Engineer: A tyrosine sits where the binder's helix and strand meet the target, a PH domain-containing protein from Streptomyces.
Target: MTLTQHDSLSGTLHSLLTDRTVRERNKELARSLVADGYPELTCESLLADGDRVTVRATVANGESRWSLIAEIRFDGAGKVAEYHDFLVPAVVQRA
Starting binder: SLADLARARSDIYARILRYNQIPPDDAERIIRRFREAVEDVPADGSAPESLRFEADGRFVLTFTVASPDDPDARRSIRAVFEDGRLTITIRR

This is the structural model for those sequences.
Amino acid sequence: MTLTQHDSLSGTLHSLLTDRTVRERNKELARSLVADGYPELTCESLLADGDRVTVRATVANGESRWSLIAEIRFDGAGKVAEYHDFLVPAVVQRA
Amino acid sequence: SLADLARARSDIYARILRYNQIPPDDAERIIRRFREAVEDVPADGSAPESLRFEADGRFVLTFTVASPDDPDARRSIRAVFEDGRLTITIRR
């Protein structure tokens, strides 16, 4: 493991590596919690900032299309602290 | 259908509850009650949905759907889990 050799590095370097590792873990968790196993959901983006991940996805329901925007905040133990979403129908252009 | 979207959304909540190690019987009961409450009412994606956990293990799940009697009316379903007790409130 390339990250196992950080015990003698400065606290700043260790913190930066830990923060990136946590953000990557949080993105994978968010993807799994929201997108994994749902038949017609396509994850469009995953953006991590601090302890939050924003998931933007497209949900197909038969012939209808919806946009899902979800935000997940993880606590210090790595559990979900908050989950919030907006499920918005596809924009319809009027003739 | 919009009911299928509401069910899919509640499946996200179920996964979050399980991930947070909510006891399986409690999680199953919470999600069943939510699914029963929205069974006749399609999900309206215009309203926010939220799930929030407190440090003491309390959590609140909120879901807003269109009313079956009036598609212009909204019905809020709120589940609060606190001290091992589940309280579900449905408000117009």
């Amino acid at each position: 493991m390339t990250l196992t050799q950080h015990d003698s590095l400065s606290g700043t370097l260790h913190s930066l590596l830990t923060d990136r590792t946590v953000r990557e873990r949080n993105k994978e968790l968010a993807r799994s919690l929201v997108a994994d196993g749902y038949p017609e959901l396509t994850c469009e983006s995953l953006l991590a900032d601090g302890d939050r991940v924003t998931v933007r996805a497209t949900v197909a329901n038969g012939e209808s299309r919806w946009s899902l925007i979800a935000e997940i905040r993880f606590d210090g133990a790595g559990k979900v602290a908050e989950y919030h979403d907006f499920l918005v129908p596809a924009v319809v252009q009027r003739a | 259908s919009l009911a299928d979207l509401a069910r899919a959304r509640s499946d996200i909540y179920a996964r979050i509850l399980r991930y947070n190690q909510i006891p399986p019987d409690d999680a199953e009961r919470i999600i069943r009650r939510f699914r029963e409450a929205v069974e006749d009412v399609p999900a309206d994606g215009s309203a926010p949905e939220s799930l929030r956990f407190e440090a003491d293990g309390r959590f609140v799940l909120t879901f807003t759907v269109a009313s079956p009697d009036d598609p212009d009316a909204r019905r809020s379903i709120r589940a609060v889990f606190e001290d091992g007790r589940l309280t579900i409130t449905i408000r117009r």
How do they fit together?

Analyst: The binder's first helix lies against that tyrosine, Y83, and nearby hydrophobic residues, while its first strand pairs with the target strand carrying Y83. All structures and binding changes here are computed predictions, not laboratory measurements.

Engineer: With that design as the baseline, what does L2->I/R15->F do?

Analyst: It is predicted to destabilize the complex. Binder L2 rests on target W66, whereas isoleucine finds no steady contact. In the same helix, phenylalanine still touches target L33 but cannot replace arginine's hydrogen bonds to the backbone of S32, L33 and D36. Either loss could matter.

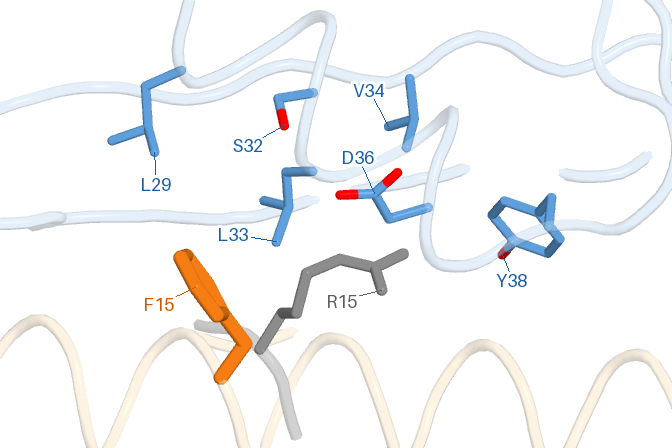
R15->F near target S32, L33 and D36, with the old side chain gray, the new one orange and target residues blue. Each close-up shows one of several predicted models, with close polar atoms joined by dashes; some don't hold up in repeat predictions, and the text doesn't count them.

Engineer: And P48->Q/E49->Y, in the binder's strand?

Analyst: This mutant is predicted to be neutral, so the baseline stays. Glutamine gives up proline's contact with target F86. Tyrosine keeps the hydrogen bond to target D85, which needs only backbone atoms.

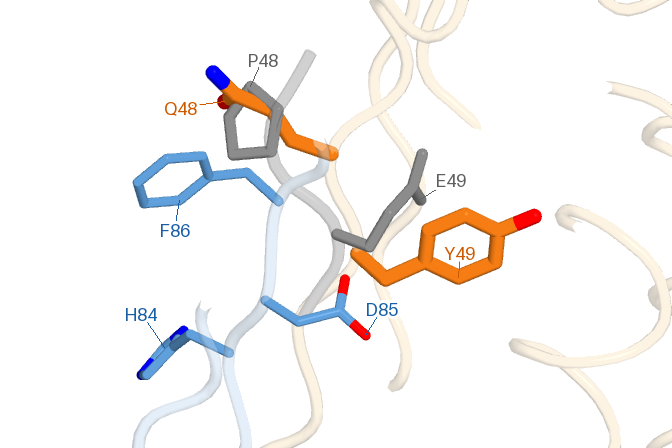
P48->Q/E49->Y beside target H84, D85 and F86.

Engineer: What about I12->V/E49->G?

Analyst: The pair is expected to enhance affinity and becomes the baseline. The smaller valine still meets target V34, Y38 and Y83, glycine keeps the strand pairing, and binder Y13 gains a hydrogen bond to target D85. Removing a negative charge near D85 might help, but tyrosine also removed it without a gain, so the credit is unresolved.

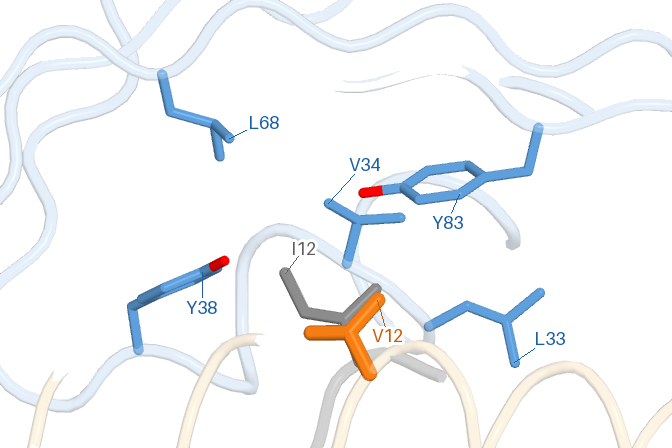
I12->V among target V34, Y38 and Y83.

Engineer: How does V12->F/R52->A fare?

Analyst: It is predicted to be severely damaging. Phenylalanine additionally reaches target L33 and G37, while binder L5 loses target Y38. Position 52 only grazes the target either way. The ring may crowd the helix, though the mutations aren't separated.

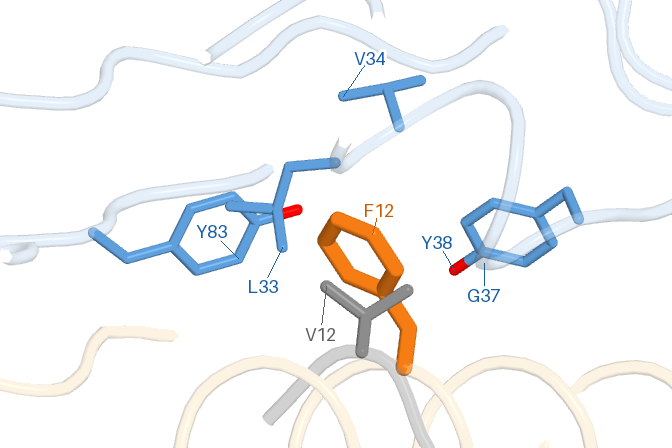
V12->F against target L33, G37, Y38 and Y83.

Engineer: What happens with N20->L/D44->N?

Analyst: Affinity is expected to fall sharply. Binder N20 hydrogen-bonds to the backbone of target V80. Leucine cannot, and touches A81 instead, while binder I16 loses V80. Loop residue D44 only brushes target P89, making the lost hydrogen bond the likelier cause.

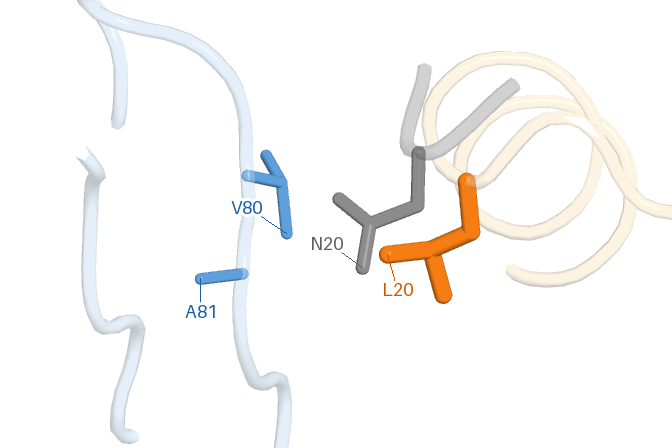
N20->L near target V80 and A81, with the old binder laid onto the new pose.

Engineer: And S46->P/P48->R?

Analyst: That mutant is predicted to stabilize the complex, and both mutations carry forward. Loop serine hardly reaches the target, but proline nestles against target F86, V88 and P89. Arginine retains the F86 contact, and binder A47 gains a backbone hydrogen bond with target L87. Moving the proline plausibly lets the strand pairing extend.

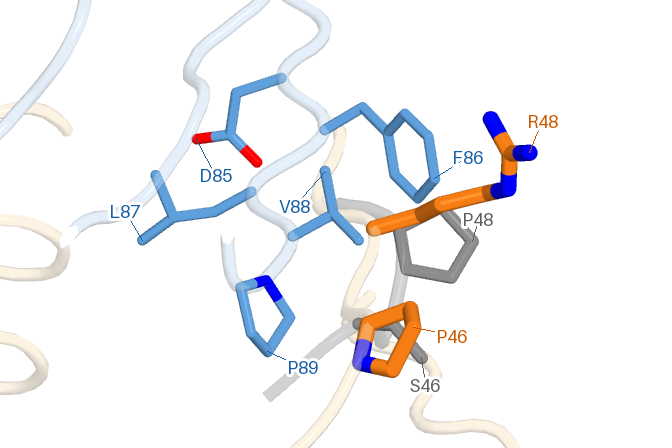
S46->P/P48->R along target F86, L87, V88 and P89.

Engineer: What does N20->D/L51->V give?

Analyst: It is predicted to be strongly deleterious. Strand residue 51 keeps its backbone bond to target Y83, and valine adds packing there. Aspartate, however, loses the bond to target V80. It lacks asparagine's amide hydrogen-bond donor, as leucine does, which could explain both results.

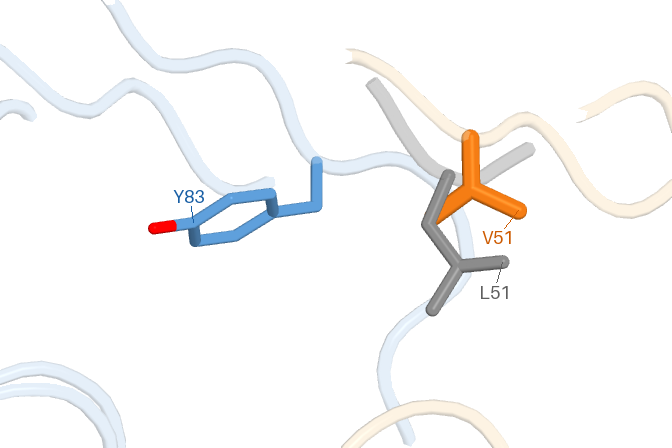
L51->V beside target Y83.

Engineer: How about A8->L/R15->Y in the helix?

Analyst: The complex is predicted to be greatly destabilized. Leucine reaches beyond target Y38 to P39 and N61, but binder L5 loses target L87. Tyrosine bonds to target D36 while dropping arginine's bond to the L33 backbone. Crowding or that lost bond may outweigh the new contacts.

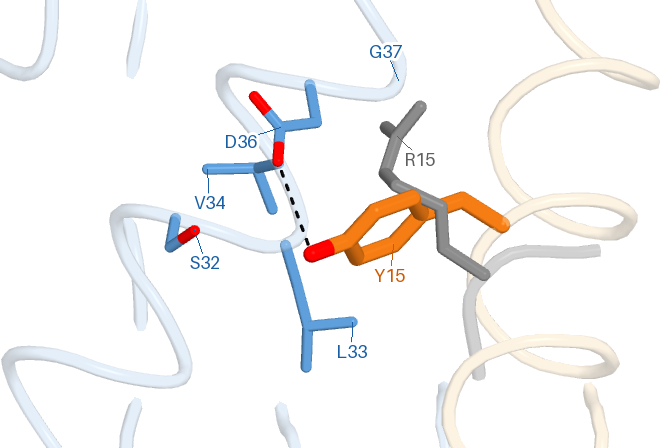
R15->Y near target L33 and D36.

Engineer: What of R52->E/F53->W in the strand?

Analyst: Both are predicted to be tolerated together, with no gain to carry forward. Glutamate replaces arginine's contact with target E82 by one with H84, and the like charge near E82 has no evident net cost. Tryptophan preserves the packing on target V80 and the backbone bond to A81.

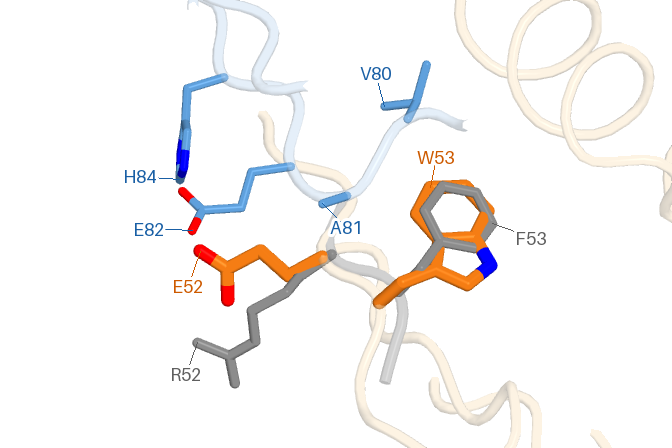
R52->E/F53->W facing target V80, A81, E82 and H84.

Engineer: And Y19->R/A47->L?

Analyst: This is expected to reduce affinity. Arginine still touches target L29 and bonds to the G78 backbone, but loses tyrosine's packing on K79 and V80, which a flat ring probably suits better. Leucine keeps the backbone bond to target L87, leaving its role unclear.

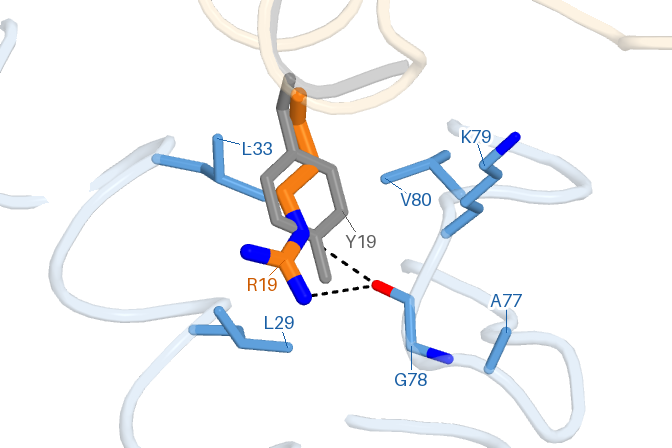
Y19->R near target L29, G78, K79 and V80.

Engineer: What is the outcome of I16->R/F53->Q?

Analyst: It is predicted to be highly damaging, with no reliable bound arrangement to inspect. In the baseline, both binder residues cover target V80, and I16 also meets Y83. Charged and polar replacements presumably suit that hydrophobic patch poorly.

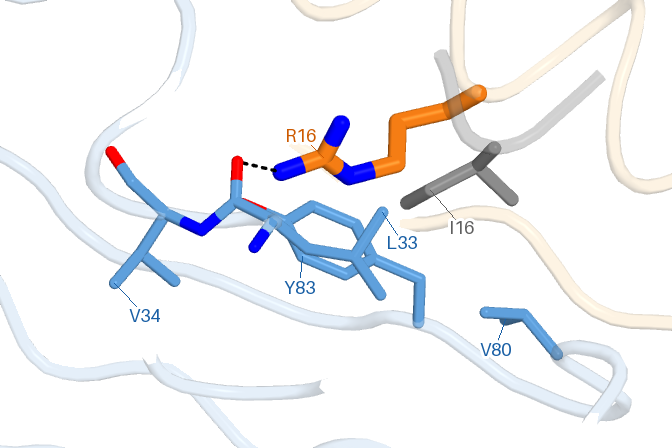
I16->R with target V80 and Y83.

Engineer: And I16->S/R52->Q?

Analyst: A large drop in affinity is expected. Serine retains target V80 but loses Y83, and binder Y19 loses its bond to target G78. Glutamine only skims the target strand. Since glutamate is tolerated at 52, lost hydrophobic bulk at 16 is the stronger suspect.

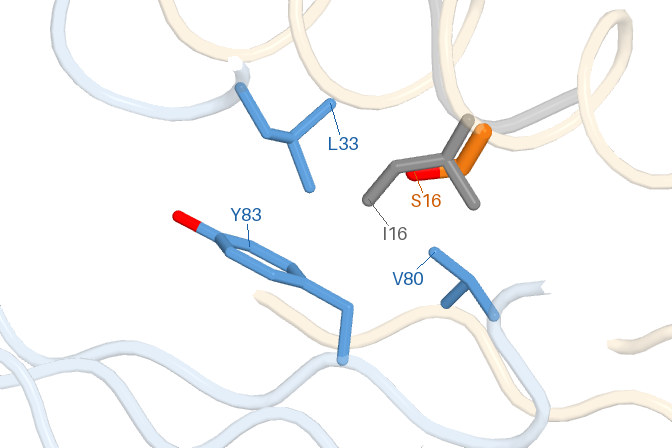
I16->S near target L33, V80 and Y83.

Engineer: What does L5->M/A43->S change?

Analyst: The mutant is predicted to be neutral. Methionine keeps leucine's contacts with target N61, W66 and L87, exchanging Y38 for P39 and V59. Binder D4 takes over from S1 in bonding to N61. Position 43 has no steady target contact either way.

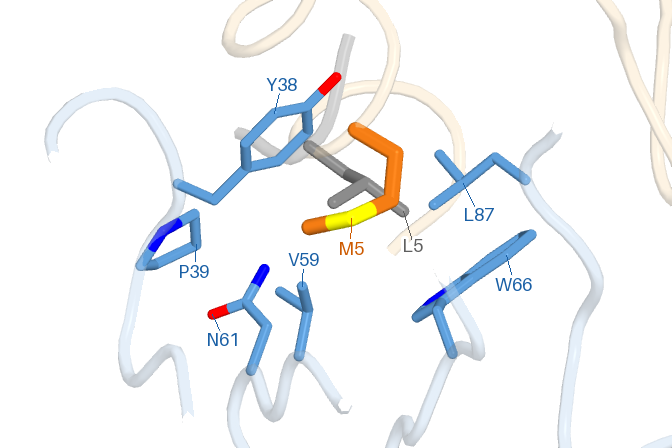
L5->M among target V59, N61, W66 and L87.

Engineer: And L5->G/A47->V?

Analyst: That pair is predicted to be deleterious. Glycine leaves target Y38, W66 and L87 almost untouched, and binder S1 and L2 lose their contacts too. It may both empty the pocket and loosen the helix. Valine keeps the backbone bond to L87, but a cost from enlarging A47 remains possible.

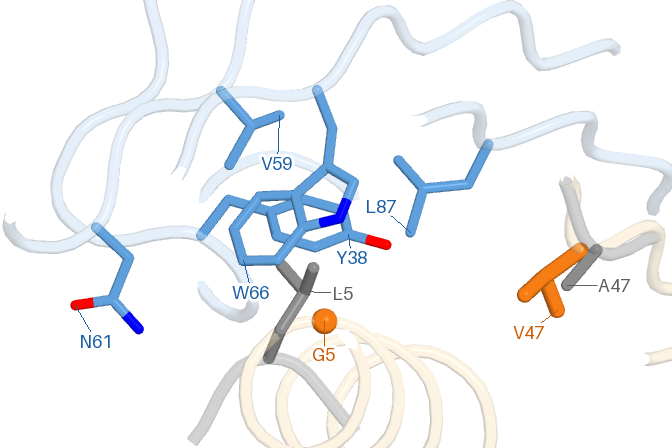
L5->G/A47->V near target Y38, W66 and L87.

Engineer: How does D4->A/L5->M compare?

Analyst: Affinity is expected to stay about level. Position 4 only grazes target N61 as either residue. Methionine keeps leucine's partners and adds target V59, suggesting that either hydrophobic side chain fills this pocket adequately.

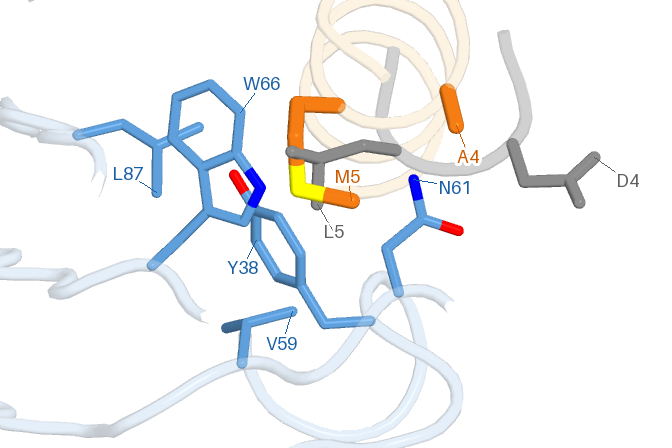
D4->A/L5->M near target N61, W66 and L87.

Engineer: What about I22->V/D40->Q?

Analyst: These mutations are predicted to be tolerated, and the baseline holds. Neither position, in a binder loop and the second helix respectively, touches the target steadily before or after.

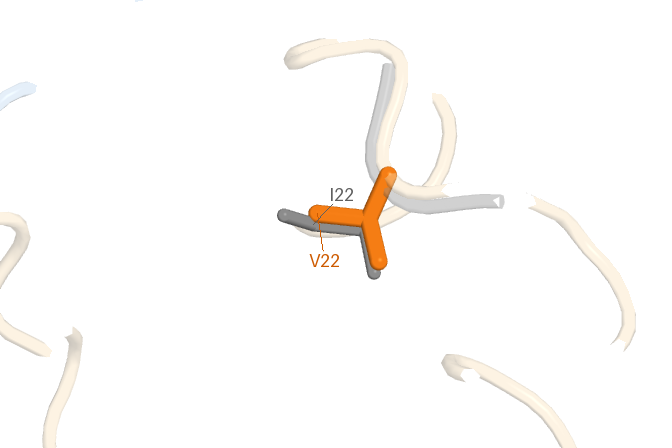
I22->V, with no target residue close enough to be drawn.

Engineer: Which design comes out best?

Analyst: The one carrying I12->V/S46->P/P48->R/E49->G. It is predicted to be far more advantageous than the start, with a confidently modelled interface.
Final binder: SLADLARARSDVYARILRYNQIPPDDAERIIRRFREAVEDVPADGPARGSLRFEADGRFVLTFTVASPDDPDARRSIRAVFEDGRLTITIRR

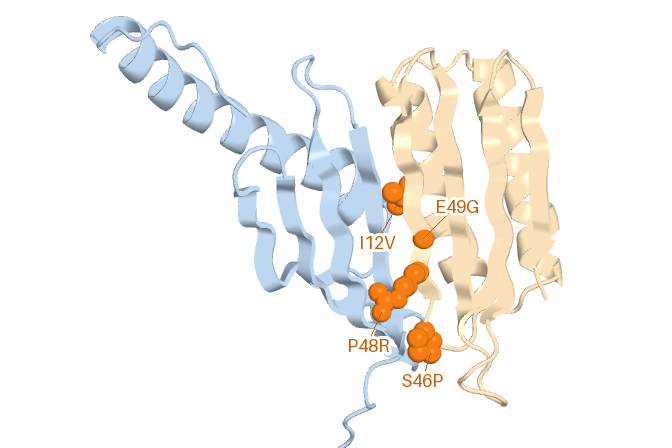
The final complex, with the target pale blue, the binder pale orange and side chains that differ from the start as orange spheres.

Engineer: So what does this target want from a binder?

Analyst: The predictions favor a snug helix beside a paired strand, though mutations made together leave individual roles inferred. The helix does best with leucine or methionine at 5 against target W66 and L87, compact residues at 8 and 12 against Y38, and isoleucine at 16 over V80 and Y83. R15, Y19 and N20 supply hydrogen bonds to the target backbone, while R9 forms a salt bridge with target D85.

Along the strand, the predictions favor backbone pairing from binder 47 to 53, an aromatic residue at 53 over target V80, and P46 together with R48 against F86. They argue against glycine at 5, extra bulk at 8 or 12, aromatic rings at 15, polar residues at 16, and losing the amide at 20.